# Fitting a minibinder to a bacterial YdhG-like domain

A tyrosine flanked by glycines sits in a loop of this target, a bacterial YdhG-like domain-containing protein. Around it lie a few strands, parts of nearby helices and the chain's N-terminal tail.

The target sequence: MNSAKPTTMQEYFAEFPAEVQQLLERIRASIKAAVPEATETIGYGIPTFKLNGKNLVHFGAFKNHIGFYPTPDGIKEFEQELSQYQNAKGSVQFPLSEPFPMDLILRMTEFRKKKLLEKVK

The starting minibinder, 91 residues long: MTIDEIEDEIEEAVDNFISDAFPIGGKKLIRKYAGKFGFIKFYGIKELKKLRKKIVKNLSKKDKKEVNKLFDKLEERVKELEKEKKEVKKQ

Folding the sequences together gives this model.
């Protein structure tokens, strides 16, 4: 029995304050509803959805923001809408001090789903 | 190997590193940089070395020794896979 990294989203969420935990659960539930066939896991130490064995999106909580990781092609596809947020190579930050843009998150997730389904492996 | 398969191998190596390093004393720091580990498959050893420097800098002497062994193993694997990725892109 030792201190290991969380292996489920529930274990990850439990480590944050209640209001952050509630937001994380809403993100999880919304993405799962939008992509029911995606599986939940922990990748890179944060909540990860996978589709067909590939990473769909990642997300996690930080001190003052939610980090969302739709891959570099997702950041590029939505760059105009993301220009109001701090973003980088394959990530975007959504401040906890602002309403969370769930519709934008779901559109990025659907884009990722589409790209993954176009690949035949 | 395809580019996708090489990138999958990089992701697996990174996840294994995180699992091994997490209990040693890298827990707080690994969480701080968690999302950036996902960039390694895109930006390679250069990004990994940046993360290594930041993470190791703040570890105790004992933890540095153990975590550096894990980073050495990860860097070796990522370098190998990047070499394969470059060869595939050349055809």

Each variant made one replacement in the incumbent, the best design up to that point, and was compared with it. All structures and outcomes here were computed, and none was checked by experiment.

## The first helix, the target's tail and the Tyr44 loop

G25L scored above the starting design and became the incumbent. The start could not be placed reliably on the target, whereas this variant could, with Leu25 in helix 1 just grazing target Asn2. So faint a contact explains little, although replacing a flexible glycine may have steadied the binder itself.

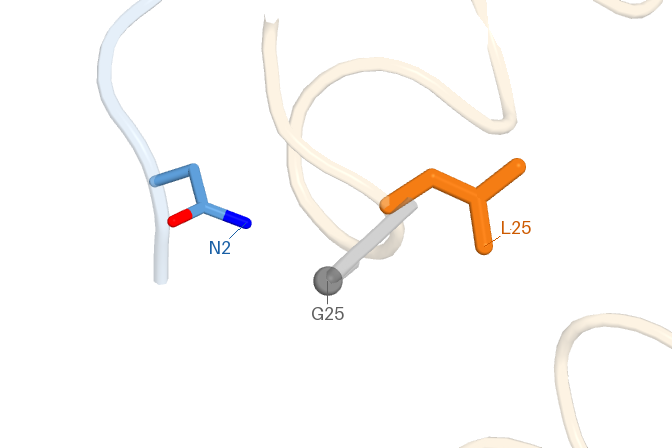
G25L near target Asn2, with the old binder laid onto the new pose, the old side chain in gray, the new one in orange and target residues in blue. Throughout, dashed lines are the polar contacts of just the one model drawn; some don't hold up in repeat predictions, and the text doesn't count them.

E11N scored below the incumbent. The binder's Glu11 had only brushed target Tyr44 and Asn55, yet with asparagine the binder's placement became uncertain. Asparagine's poorer fit in helices or the loss of charge could be responsible.

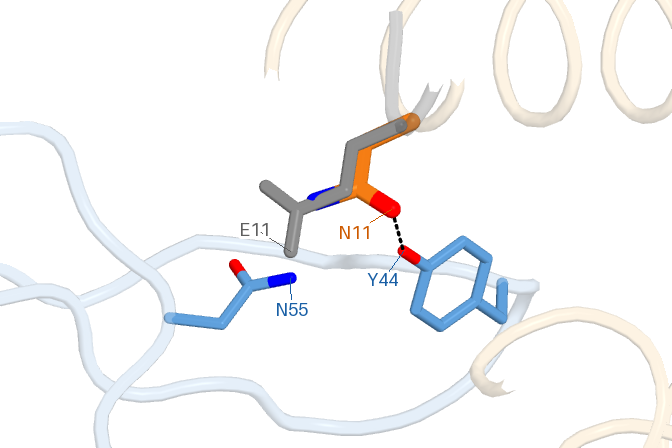
E11N beside target Tyr44 and Asn55.

With D15S, the design came in below the incumbent. The binder's Asp15 had hydrogen-bonded to the backbone of target Tyr44, while serine, probably too short to reach, made no lasting contact. The binder also lost contacts with Asn2 and Ala4 in the target's tail, though it gained others through helix 2.

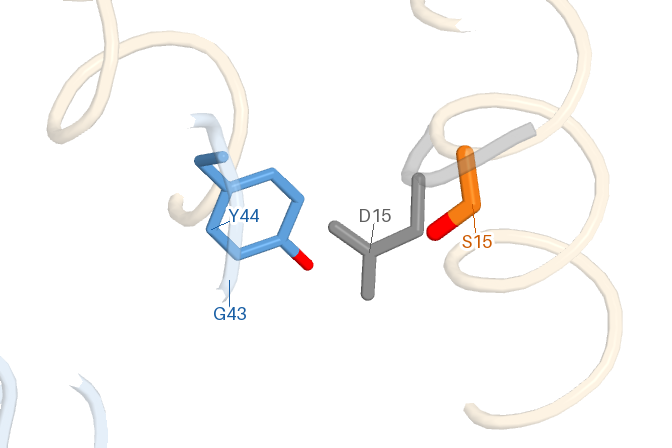
D15S beside target Gly43 and Tyr44.

F22W scored above the incumbent and was carried forward. The binder's Phe22 had rested against target Ala4, Lys5 and Pro6. Tryptophan kept that packing, reached target Gly45 and hydrogen-bonded to the backbone of Ser3, while binder Arg31 gained a bond to the Gly45 backbone. A broader ring with an NH donor, which phenylalanine lacks, plausibly suited a tail with exposed backbone.

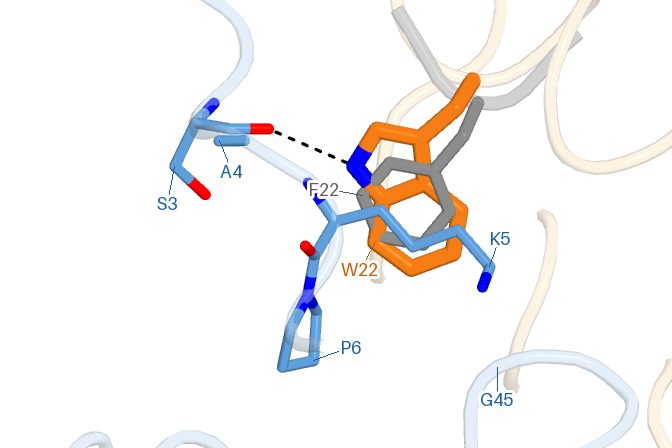
F22W with target Ser3, Ala4, Lys5, Pro6 and Gly45.

## The second helix and the surface around Ile46

The A34F variant fell below the incumbent. In helix 2, Ala34 had touched target Ile46, and phenylalanine added Tyr44, His58 and Tyr69. However, binder Glu11 lost a hydrogen bond to target Asn55, Ile18 left target Lys5, and Phe37 left target Tyr44. The large ring may have made room for itself at its neighbours' expense.

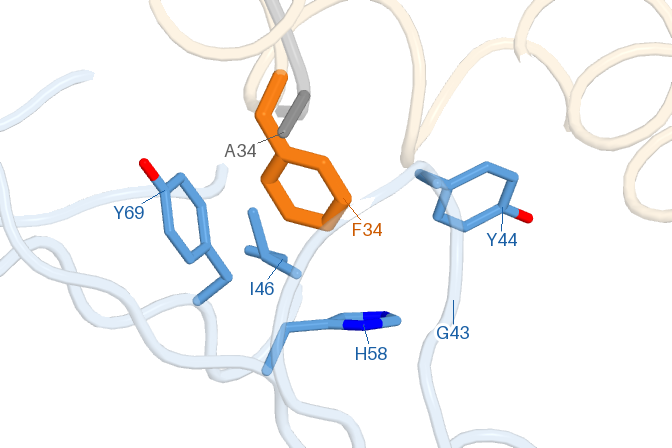
A34F among target Tyr44, Ile46, His58 and Tyr69.

G35L scored far below the incumbent. Where glycine had scarcely met target Tyr69, leucine pressed against Ile46, Tyr69 and Ser91. New contacts formed farther along the binder, but its Trp22 and Arg31 both lost target Gly45, and Arg31 also lost Ile46. Bulk here may have levered helix 2 into a less favorable position.

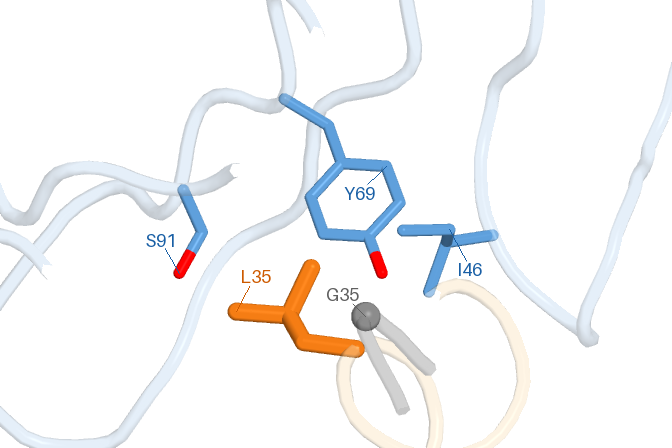
G35L with target Ile46, Tyr69 and Ser91.

R31K put the design far below the incumbent. The binder's Arg31 had lain against target Tyr12 and Ile46, formed a salt bridge with target Glu15 and hydrogen-bonded to the Gly45 backbone. Lysine retained the packing and found target Phe62 and the Ala61 backbone, but lost the original polar partners. Positive charge alone was apparently insufficient: arginine's flat, branched tip can donate hydrogen bonds across a wider span.

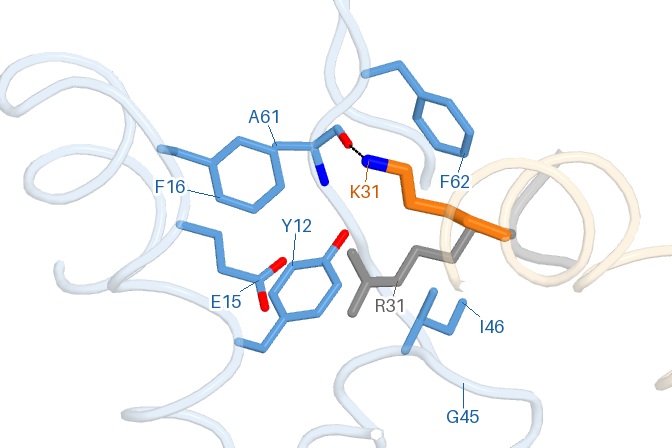
R31K with target Tyr12, Glu15, Gly45, Ile46, Ala61 and Phe62.

At the same position, R31I scored far below the incumbent. Isoleucine packed against target Ile46 and Phe62, giving up Tyr12, the salt bridge and the backbone bond. Together with lysine, it suggested that this spot needed arginine's polar links as well as a hydrophobic stem.

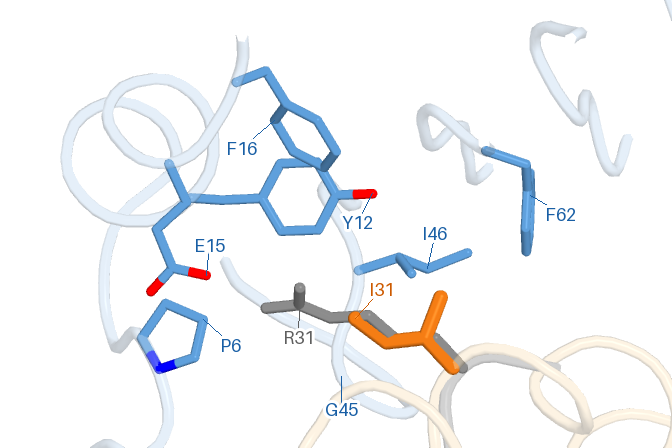
R31I with target Tyr12, Glu15, Gly45, Ile46 and Phe62.

## Beside Lys5, and beyond the interface edge

I18K landed far below the incumbent. The binder's Ile18 had nestled against target Lys5 and Tyr44, and with lysine there the complex had no dependable arrangement. Trading hydrophobic packing for a positive charge beside another lysine was a likely cause.

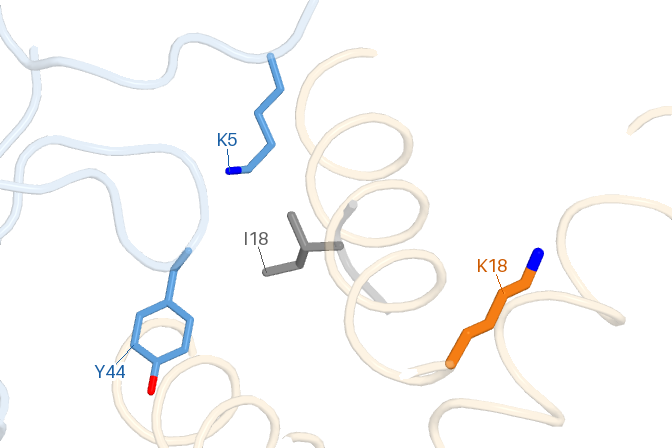
I18K near target Lys5 and Tyr44, with the variant laid onto the earlier design's pose.

The W22Q replacement scored far below the incumbent. Of tryptophan's target partners, glutamine kept only Lys5. Losses spread along helix 1, including the hydrogen bonds from binder Asp15 to target Tyr44 and from binder Pro23 to target Asn2. Glutamine can also donate a hydrogen bond, so tryptophan's advantage probably depended on its broad, rigid ring.

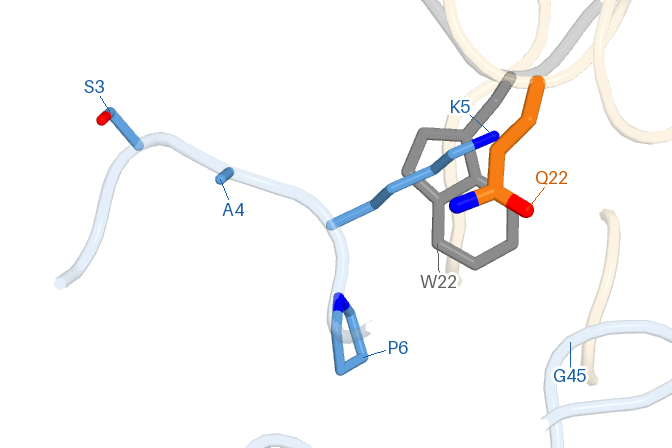
W22Q with target Ser3, Ala4, Lys5, Pro6 and Gly45.

K83E scored about level with the incumbent and was not kept. Neither lysine nor glutamate at this helix 4 position held a contact with the target, which presumably explains why reversing the charge mattered so little.

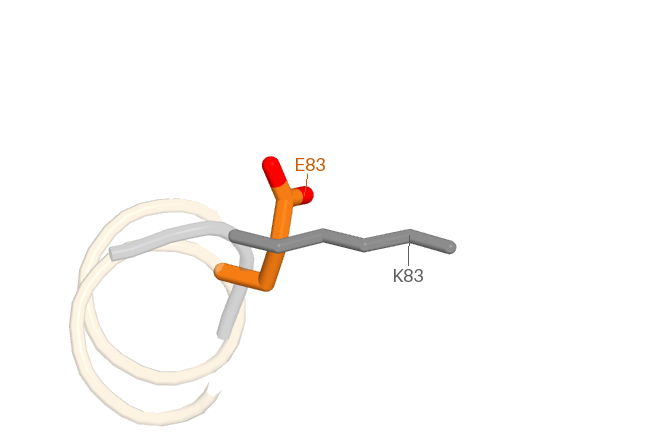
K83E, with no target residue close enough to be drawn.

## The surface around Tyr69 and Pro72

G38I scored above the incumbent and took its place. The binder's Gly38 had only skimmed target Tyr44, whereas isoleucine packed against Tyr44, His58 and Tyr69, and binder Phe39 gained target Thr71. A branched hydrocarbon seems to have filled space among these aromatic rings. The binder gave up Ala34's contact with target Ile46, along with the same Glu11 and Ile18 contacts lost in A34F, so those shared losses alone cannot explain that earlier result.

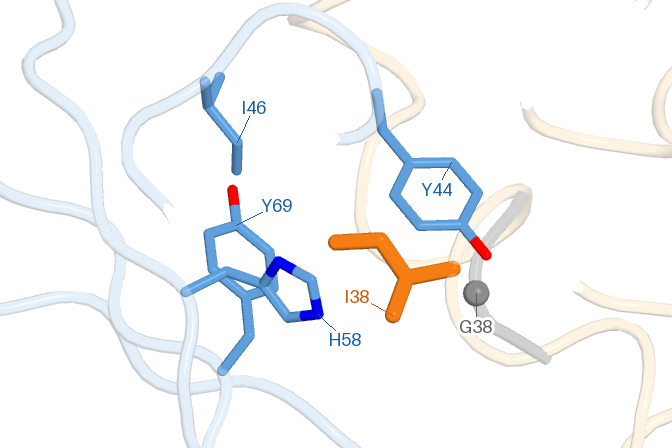
G38I among target Tyr44, Ile46, His58 and Tyr69.

A34T came out roughly even with the incumbent, and alanine stayed. Both side chains touched target Tyr69, although with threonine binder Arg31 lost its contacts with target Gly45 and Ile46. The position seemed to tolerate a modest increase in size, though phenylalanine had been tested before Ile38 was present.

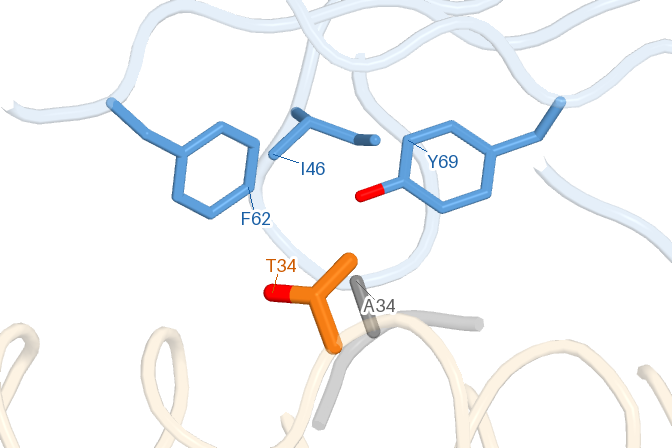
A34T with target Ile46, Phe62 and Tyr69.

F42E scored on a par with the incumbent and was set aside. Glutamate leaned on target Pro72 just as phenylalanine had, suggesting that this contact did not require an aromatic ring.

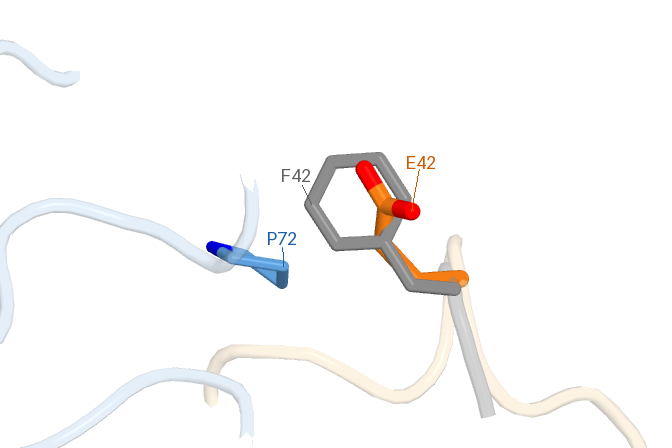
F42E beside target Pro72.

After F39H, the design scored much the same, so phenylalanine remained. The binder's Phe39 had covered target Tyr69, Thr71, Pro72 and Gly90. Histidine kept Pro72 and Gly90 and added a hydrogen bond to the Gly90 backbone, perhaps offsetting the packing it surrendered.

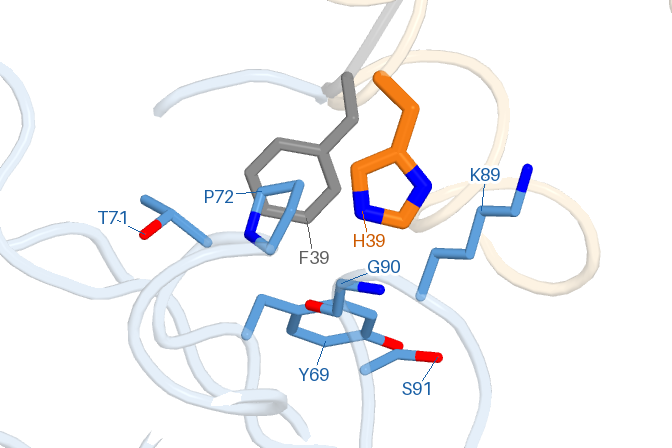
F39H with target Tyr69, Thr71, Pro72 and Gly90.

Y43E roughly tied with the incumbent and was not adopted. Tyrosine's packing against target Lys89 gave way to a salt bridge with the same residue. Binder Phe39 exchanged target Thr71 for Lys89, and binder Asp4 met target Lys119. Lysine offers both a hydrocarbon stem and a charged tip, and either appeared to serve.

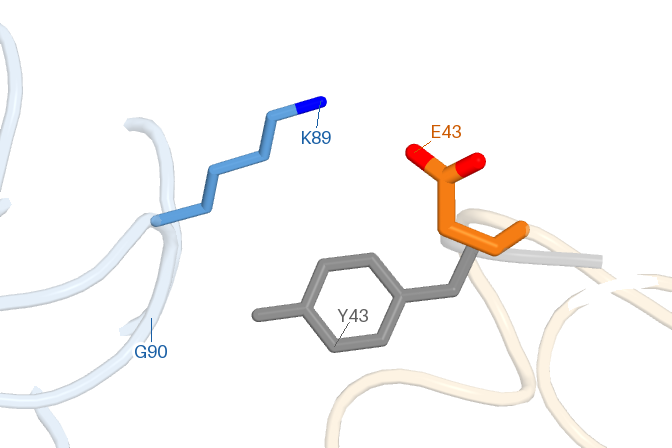
Y43E beside target Lys89 and Gly90.

## Charged side chains facing the loop and the target's helix

D15E scored above the incumbent and was retained. The binder's new glutamate preserved aspartate's hydrogen bond to the backbone of target Tyr44 and added packing against Gly43 and Tyr44. Its extra methylene probably let it lie along the loop, an explanation based on reach that also fits the result with the shorter serine.

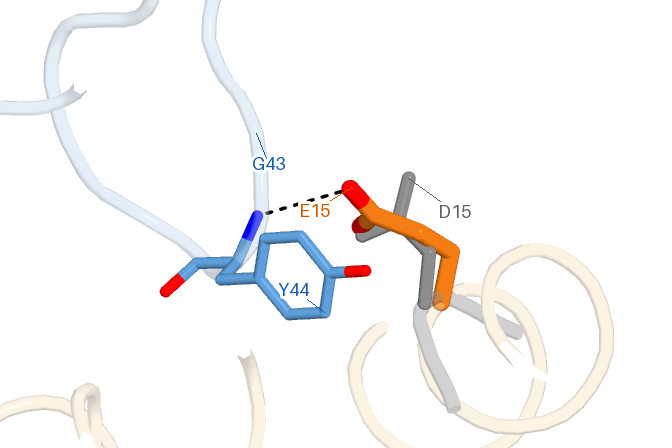
D15E beside target Gly43 and Tyr44.

K27L scored far below the incumbent. The binder's Lys27 had formed a salt bridge with the target's Glu15, whereas leucine settled against target Pro6. Binder Ile24, Arg31 and Ala34 also lost contacts with target Asn2, Ile46 and Tyr69, respectively. The charge pair may have helped to position the start of helix 2.

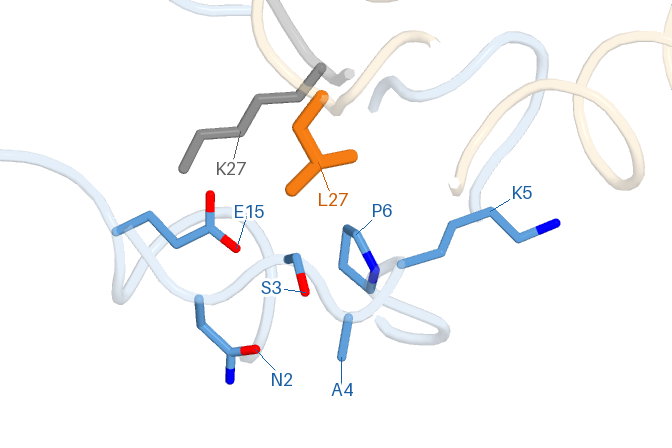
K27L with target Glu15 and the stretch from Asn2 to Pro6.

## The interface as a whole

The best design overall carried G25L+F22W+G38I+D15E. It scored far above the start, and its interface was predicted with confidence.

Its sequence: MTIDEIEDEIEEAVENFISDAWPILGKKLIRKYAGKFIFIKFYGIKELKKLRKKIVKNLSKKDKKEVNKLFDKLEERVKELEKEKKEVKKQ

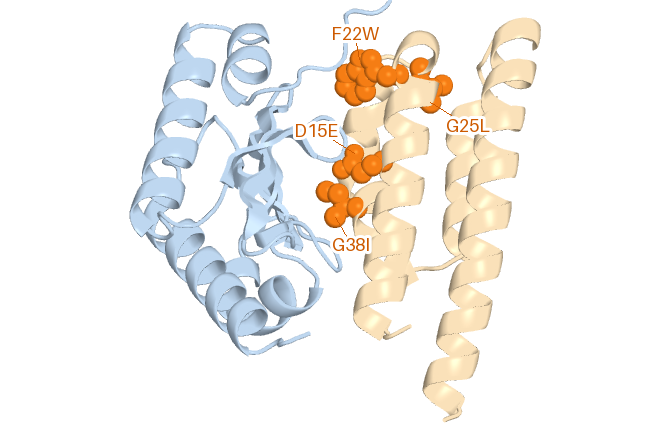
The whole final complex, with the target in pale blue, the binder in pale orange and side chains that differ from the start as orange spheres.

The predictions favored a binder that engaged the target's tail, Tyr44 loop and neighbouring surface together. On binder helix 1, that meant tryptophan at 22 against the tail, a hydrophobic side chain at 18 against Tyr44, and glutamate at 15 reaching the loop's backbone. Leucine at 25 and glutamate at 11 were also preferred, for reasons the contacts left unclear.

On binder helix 2, they favored lysine at 27 and arginine at 31, both paired with target Glu15, and isoleucine at 38 against target Tyr44, His58 and Tyr69. Binder positions 39, 42 and 43 each tolerated the polar replacement tried. The changes to avoid for predicted binding were bulk at 34 or 35, a positive charge at 18, a short side chain at 15, loss of the ring at 22, and anything that broke a salt bridge to the target's Glu15.